# Shaping a nanobody against an IS110 transposase

The target is an IS110 family transposase from Rhodobacterales, possibly a single domain of it: MQDTTGIDISKPVLDAFQLATGEHRQFPNDKPGCKALMRWIGKAPARVVFEPTGPCHRLLEQSLTRAGIAIVKVKPRYTNGH

The starting binder is a 117-residue nanobody: QVQLQESGGGLVEAGGSLRLSCLGSGLDISGKPMGWFRQAPGKEREFVASIFESLGLTNYADSVKGRFTISRDNAKNTVYLQMSSLKPEDTAVYYCAGPARGNTNVWGQGTQVTVSS

The two are predicted to dock like this:
Amino acid sequence: MQDTTGIDISKPVLDAFQLATGEHRQFPNDKPGCKALMRWIGKAPARVVFEPTGPCHRLLEQSLTRAGIAIVKVKPRYTNGH
Amino acid sequence: QVQLQESGGGLVEAGGSLRLSCLGSGLDISGKPMGWFRQAPGKEREFVASIFESLGLTNYADSVKGRFTISRDNAKNTVYLQMSSLKPEDTAVYYCAGPARGNTNVWGQGTQVTVSS
Repeated sequence: MQDTTGIDISKPVLDAFQLATGEHRQFPNDKPGCKALMRWIGKAPARVVFEPTGPCHRLLEQSLTRAGIAIVKVKPRYTNGH
Repeated sequence: QVQLQESGGGLVEAGGSLRLSCLGSGLDISGKPMGWFRQAPGKEREFVASIFESLGLTNYADSVKGRFTISRDNAKNTVYLQMSSLKPEDTAVYYCAGPARGNTNVWGQGTQVTVSS
């Protein structure tokens, strides 16, 4: 089972959820918080999935990329109504 | 105070189906990632399924993949586990769990599923 962490990103916080364990943890959205998040998710094989939202994901993405952690960005869900 | 309540368990014949519900009775679980776990007598609690709907993520234990489906109804503040093709080895107490305030997690009290051969 591959470790996948989903992250809901907001300006002040990162809400992380590990799908294989059902565990949740919140981290500040700053450099120390991103470092703590990376320690919490552990080493490879791991991937992080989030929805890009303006500039709020920049620090997290930079931190994950420097750590060599795989990133999957997803689009917001919506439908075209007719 | 009870924050999550599982229901829908019972006795069912092998090959049968059940739908479990996890109601956020004291907790708003809409939009939050959630998971199902189970514990058989004398065994450790094990992961069954998880959902993070806003990211389009679901995950299943290998032992249930293809037979169980996790879903949610945010209007009812409820997460479901649809179980099909049930086997005696699926017999367990099923728990739902999810994030609570801060860095804590909340667990329900469990619902018994018994699969007879």

The site lies across the target's β-strands and an adjoining loop. The nanobody's first two binding loops, CDR1 and CDR2, cover a largely hydrophobic patch formed by target Gly6, Phe17, Leu19 and Val49. Its framework rests against the loop around target Ala20, while CDR3 follows the strand from target His24 to Gln26. Numbering runs sequentially along each chain, with no antibody scheme applied.

All structures here are modeled, so read every effect on binding as a prediction rather than a measurement. Each variant adds mutations to the current lead, initially the starting nanobody, and they carry forward only if the variant ranks higher.

## The CDR2 tip and the flank of CDR3

What happens when L55I and G56Y alter the tip of CDR2? The variant is predicted to bind far worse than the start. Binder Leu55 normally lies against target Gly6, Val49 and Phe50, while binder Gly56 grazes target Arg77. The variant has no reliable placement on the target. Isoleucine's branch near the backbone may fit poorly, or the turn may need glycine's flexibility.

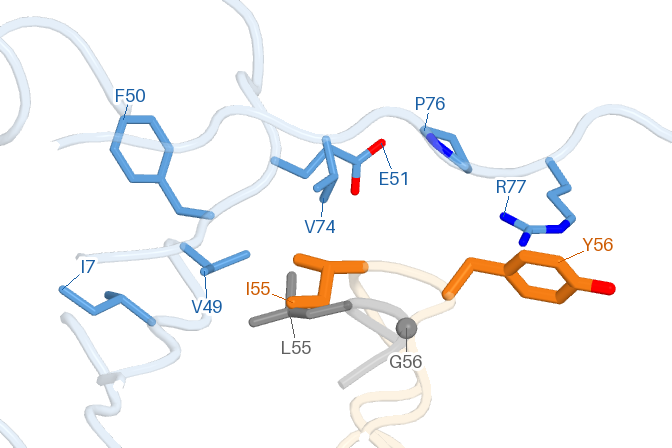
L55I and G56Y near target Val49, Phe50 and Arg77, with old side chains in gray, new ones in orange and target residues in blue. The close-ups each come from a single predicted structure, whose polar contacts are dashed; the discussion ignores those that don't recur across predictions.

How does S54R in CDR2 fare alongside N105M in CDR3? This pair ranks higher and becomes the current lead. Binder Ser54 has no stable partner, but arginine forms salt bridges with target Asp8 and Glu51, its long, positive side chain suiting these acids. Binder Met105 only skims the target, much as asparagine does. The charge pairing is the likelier cause, though the two mutations arrive together.

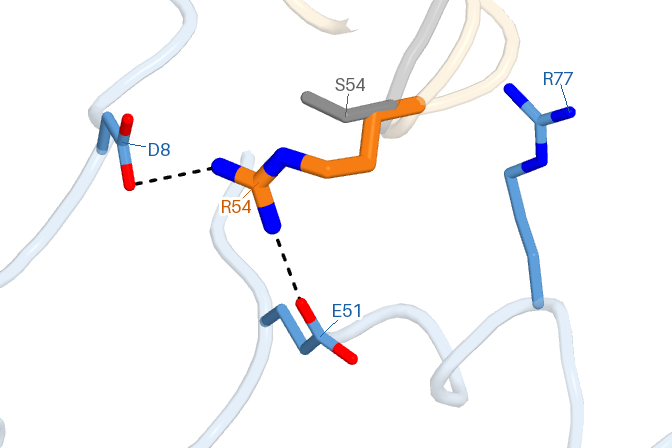
S54R beside target Asp8, Glu51 and Arg77.

What about two small hydroxyl side chains in CDR3, from A100S and M105T? Predicted binding is worse. Binder position 100 loses its faint contact with target His24, and Thr105 still brushes that histidine but no longer reaches target Gly22. Binder Asn103 gains packing against target Gln26, which is evidently not enough. This flank may prefer less polar side chains.

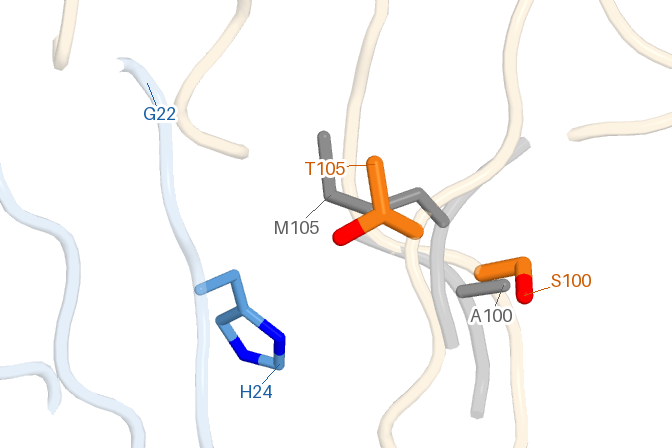
M105T and A100S near target Gly22 and His24.

And if M105T is paired with T58I in CDR2? That variant also ranks lower. Binder residue 58 stays at the fringe of target Leu19, while Thr105 again gives up target Gly22. Because both this variant and the previous one carry M105T, losing methionine's reach is a plausible common cause.

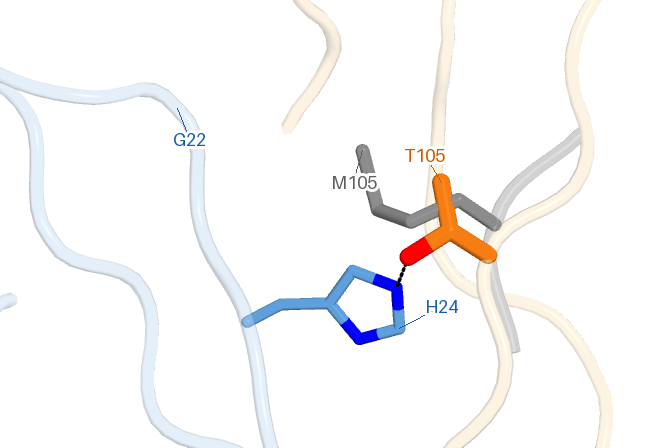
M105T with target Gly22 and His24.

Where do M34I in CDR1 and T58Q in CDR2 take the design? It is predicted to bind better, and both mutations join the current lead. Their own contacts explain little: before and after, binder position 34 only grazes target Phe17, and position 58 target Leu19. Elsewhere, binder Met105 now settles against target His24, so the benefit may be indirect.

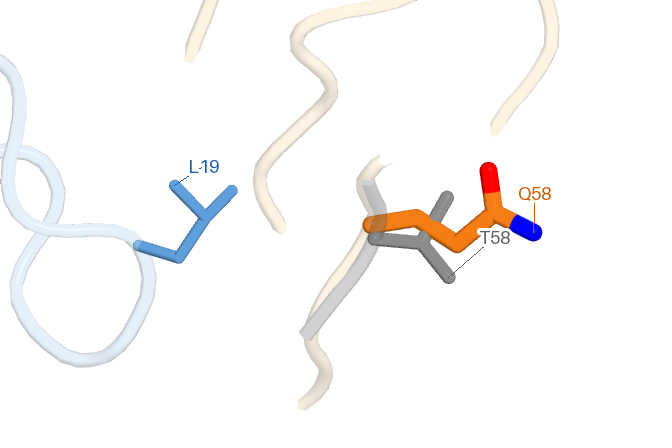
T58Q next to target Leu19.

## Around target Phe17 and His24

What follows from combining F52N in CDR2 with P99K and T104V in CDR3? The variant ranks far lower. In the current lead, binder Phe52 covers target Gly6 and Phe17, while binder Pro99 rests on target His24 and Thr104 lightly touches it. No dependable complex emerges for the variant. Glycine leaves room on a strand's surface that a ring can fill, and small, polar asparagine probably fills it poorly.

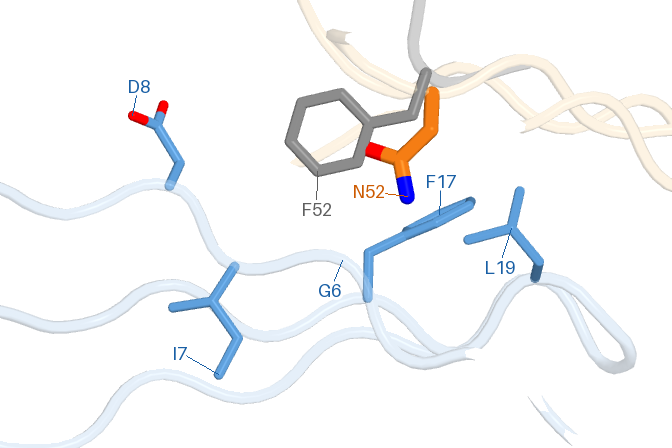
F52N near target Gly6, Phe17 and Leu19, with the variant overlaid on the earlier design's pose.

Suppose the charges are rearranged with E53D, R54N and P99R? Binding is predicted to be far worse, and the variant's position is uncertain. Binder Glu53 has only a marginal contact with target Arg77 to lose, but neutral Asn54 cannot reproduce the salt bridges to target Asp8 and Glu51. A long arginine may also be awkward where the binder's compact Pro99 meets target His24.

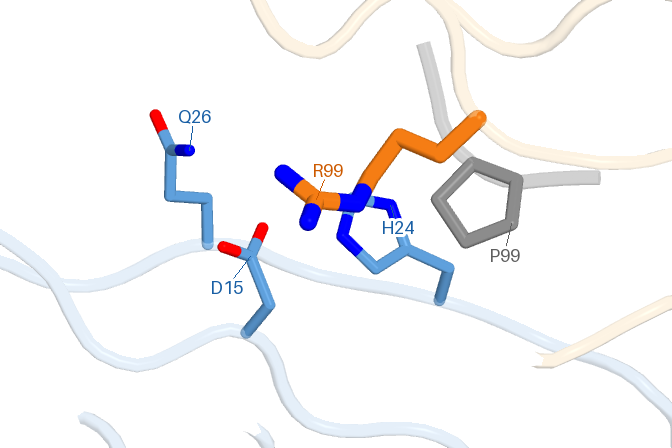
P99R near target Asp15, His24 and Gln26, with the variant placed on the earlier design's pose.

How do S50G and F52V in CDR2 work with G102E in CDR3? Together they rank far lower. Binder Ser50 ordinarily touches target Phe17 and hydrogen-bonds to the backbone of target Leu19. Glycine removes its hydroxyl, and valine removes the neighboring ring, probably hollowing out the interface. Binder Glu102 adds charge where glycine skims target His24 and Gln26, but the model is too uncertain to show new contacts.

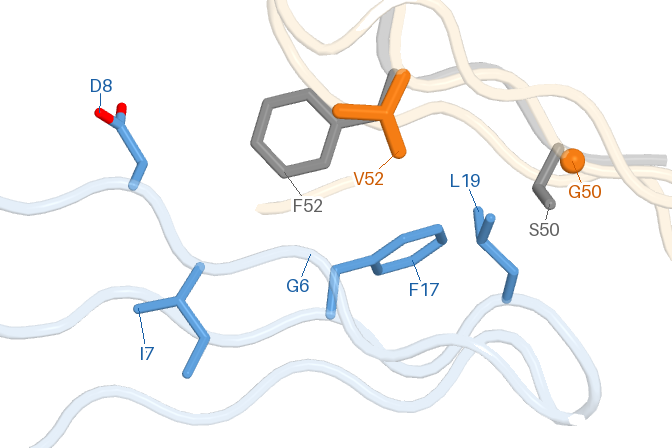
F52V and S50G facing target Gly6, Phe17 and Leu19.

What do P33L in CDR1 and G102D in CDR3 do? The variant is predicted to bind far worse. Binder Leu33 keeps proline's contact with target Phe17 and adds target Leu19, and binder Pro99 now reaches that phenylalanine too. However, binder Ser50 loses target Phe17, framework Phe47 leaves target Thr21 and Gly22, and binder Asp102 finds no lasting partner. The larger leucine may gain its contact by displacing its neighbors.

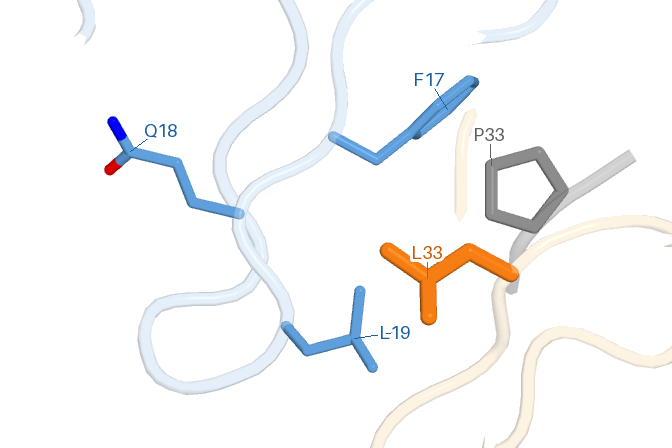
P33L beside target Phe17 and Leu19.

What if binder Pro33 takes a charge, with P33D accompanied by E53Y? This ranks far below the current lead, with no convincing bound arrangement. Aspartate replaces a nonpolar ring lying on target Phe17, and burying a carboxylate there would probably be costly. The effect of binder Tyr53, at a position that only grazes target Arg77, cannot be separated out.

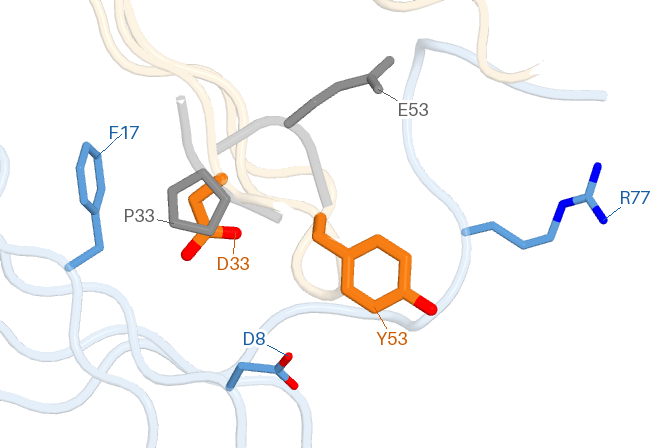
P33D and E53Y with target Asp8, Phe17 and Arg77.

How does the nanobody respond to F52G and T104Q? Its predicted binding is far worse, and it cannot be placed reliably. Binder Thr104 is peripheral to target His24, whereas glycine at 52 removes the whole side chain covering target Gly6 and Phe17. As with asparagine and valine there, the missing ring is the natural suspect.

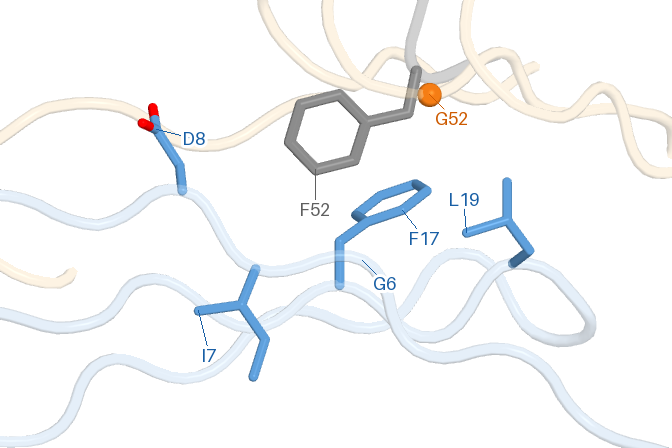
F52G near target Gly6 and Phe17, with the variant superimposed on the earlier design's pose.

What comes of changing all three loops through I34T, N59A and P99N? The result ranks far lower. Binder Ala59 still touches target Leu19 but lacks asparagine's hydrogen bond to its backbone. Binder Thr34 loses a faint contact with target Phe17, and although binder Asn99 stays on target His24, Met105 no longer packs there. Both the lost bond and the looser CDR3 could contribute.

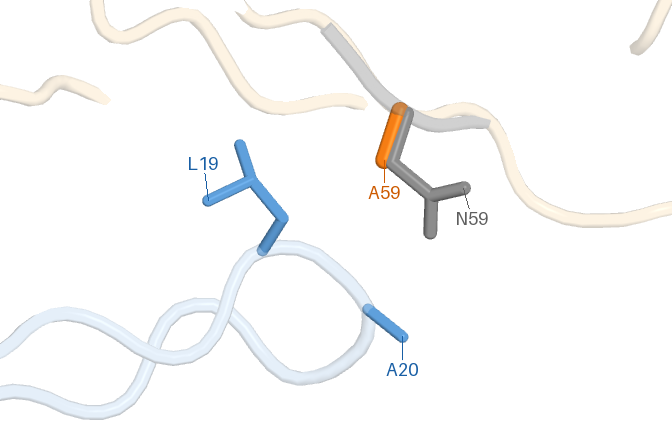
N59A beside target Leu19 and Ala20.

How do two β-branched replacements, P33V and R54T, compare with the current lead? They are predicted to bind far worse, leaving no trustworthy pose. Binder Thr54 has neither the charge nor the reach of arginine for target Asp8 and Glu51. Valine keeps binder position 33 nonpolar, but may lack the shape or backbone restraint that seats proline on target Phe17.

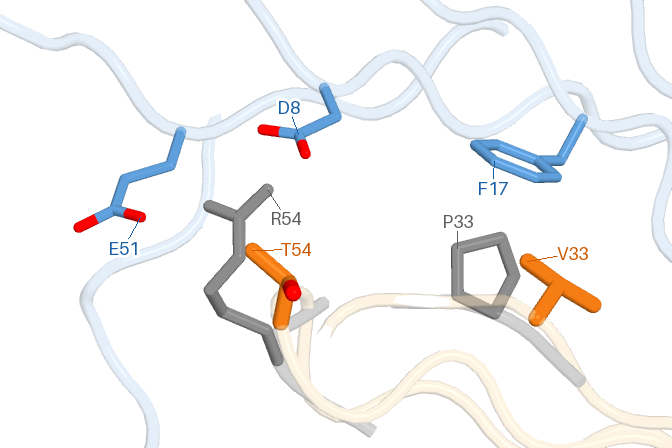
R54T and P33V with target Asp8, Phe17 and Glu51.

What is the effect of adding bulk through S50L, L55F and G102A? The variant ranks far lower, and its contacts are unresolved. Binder Leu55 already nestles among target Gly6, Val49, Phe50, Glu51 and Val74, so a rigid ring may crowd that space. Binder Leu50 also gives up serine's hydroxyl beside the backbone of target Leu19, and Ala102 may restrict CDR3.

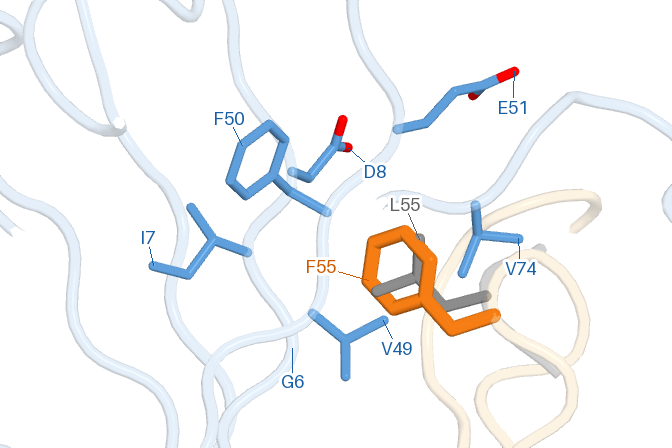
L55F among target Gly6, Val49, Phe50, Glu51 and Val74.

## CDR3 and the strand from target His24 to Gln26

What happens with aromatic rings in CDR3, from P99Y and G102H? Predicted binding is far worse. Binder Tyr99 lies against target His24 just as proline does, and binder His102 loses glycine's light contacts with target His24 and Gln26. These small changes hardly explain so large a drop. Proline and glycine may instead matter by setting the loop's shape.

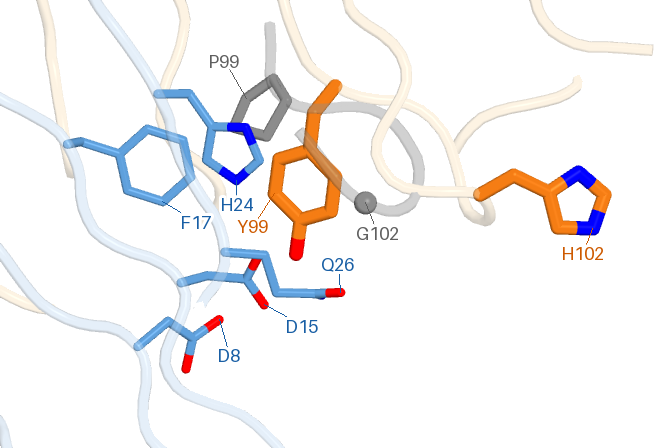
P99Y and G102H near target Phe17, His24 and Gln26.

And P99I together with N103H? This pair ranks far lower too. Binder Ile99 retains the contact with target His24. Binder Asn103 lies along target Arg25 and hydrogen-bonds to the backbone of target Gln26; histidine touches and bonds to Gln26, but without that backbone bond or the Arg25 contact. The new bond may be a poor substitute, though proline's loss could also be responsible.

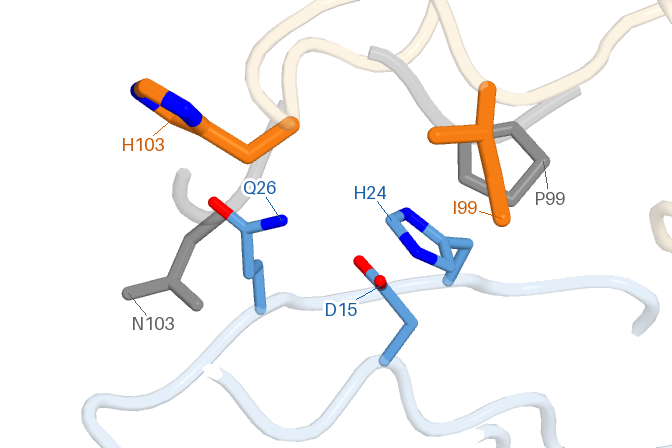
N103H and P99I near target His24 and Gln26, with the old binder overlaid on the new pose.

## CDR2 around target Leu19

How does L57F in CDR2 combine with G102Y? The variant is predicted to bind far worse and has no settled position on the target. Binder Leu57 fits between target Thr4, Leu19 and Val49, where phenylalanine may be too broad despite being hydrophobic. Tyrosine also replaces the binder's Gly102, so either loop could be at fault.

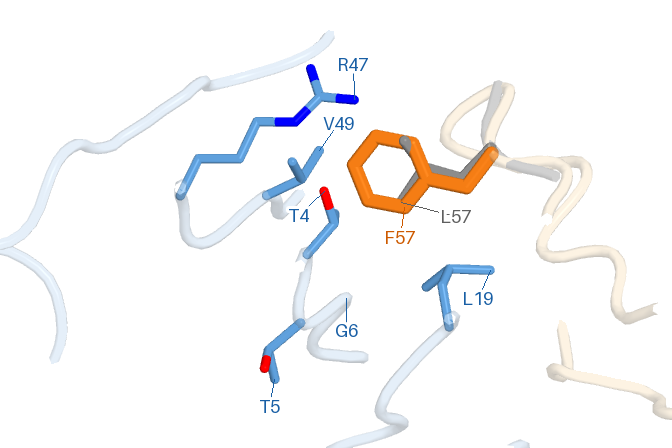
L57F near target Thr4, Leu19 and Val49, with the variant laid over the earlier design's pose.

What if R54S restores the original serine while N59I adds a hydrophobic side chain? The variant ranks lower. The salt bridges to target Asp8 and Glu51 disappear, and binder Ile59 touches target Leu19 without the backbone hydrogen bond. Packing shifts as well, with binder Phe52, Pro99 and Met105 gaining contacts while Phe47 and Ser50 lose some. The new packing apparently does not make up for these losses.

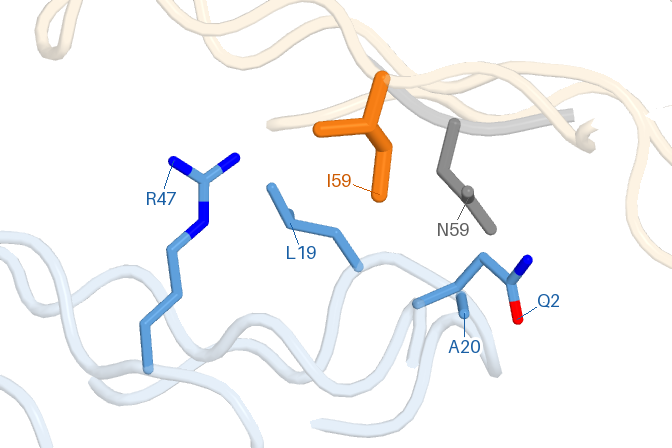
N59I beside target Leu19 and Ala20.

What do G31I in CDR1 and F52Y and E53I in CDR2 bring? The variant is predicted to bind better and becomes the current lead. Binder Tyr52 preserves the ring over target Gly6 and Phe17 and also reaches target Leu19. Binder Ile31 and Ile53 make no persistent contact, where their predecessors brush target Asp8 and Arg77, respectively. Tyrosine offers the most visible explanation, but the isoleucines could act through loop shape or the removal of a negative charge.

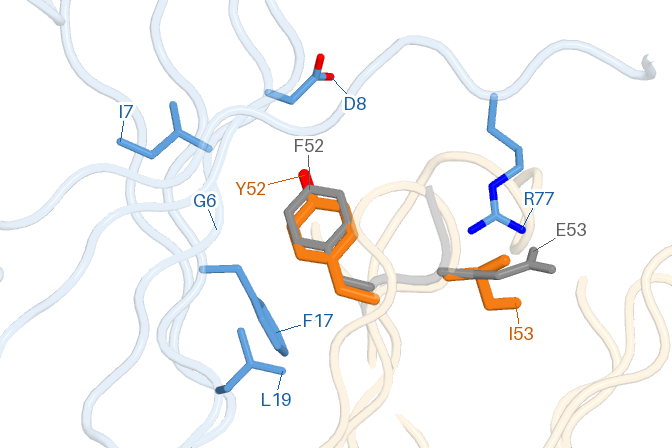
F52Y and E53I with target Gly6, Phe17, Leu19 and Arg77.

## The whole interface

The best design carries G31I, M34I, F52Y, E53I, S54R, T58Q and N105M. It ranks far higher than the start, and its interface is predicted with moderate confidence.

Its sequence is: QVQLQESGGGLVEAGGSLRLSCLGSGLDISIKPIGWFRQAPGKEREFVASIYIRLGLQNYADSVKGRFTISRDNAKNTVYLQMSSLKPEDTAVYYCAGPARGNTMVWGQGTQVTVSS

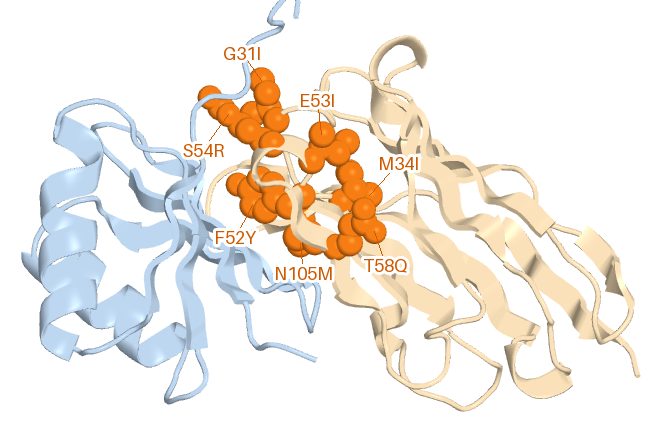
The final complex, with the target in pale blue, the binder in pale orange and side chains that differ from the start as orange spheres.

Every variant changes several residues, so preferences at single positions remain inferences. The predictions favor an aromatic ring at binder position 52 over target Gly6, Phe17 and Leu19, flanked by binder Pro33, Leu55 and Leu57. Framework Phe37 and Phe47 cover the target from Ala20 to Gly22. Around this core, they favor small polar residues that bond to the target's backbone: binder Ser50 and Asn59 to target Leu19, and binder Asn103 to target Gln26.

At the edges, the predictions favor arginine at binder position 54, which in the final model pairs with target Glu51 alone. In CDR3 they favor Pro99 and a long, nonpolar Met105 against target His24, with glycine kept at 102. The changes to avoid are removing the ring at 52, enlarging the fitted leucines, giving up the salt bridge or backbone hydrogen bonds, and replacing Pro33, Pro99 or Gly102.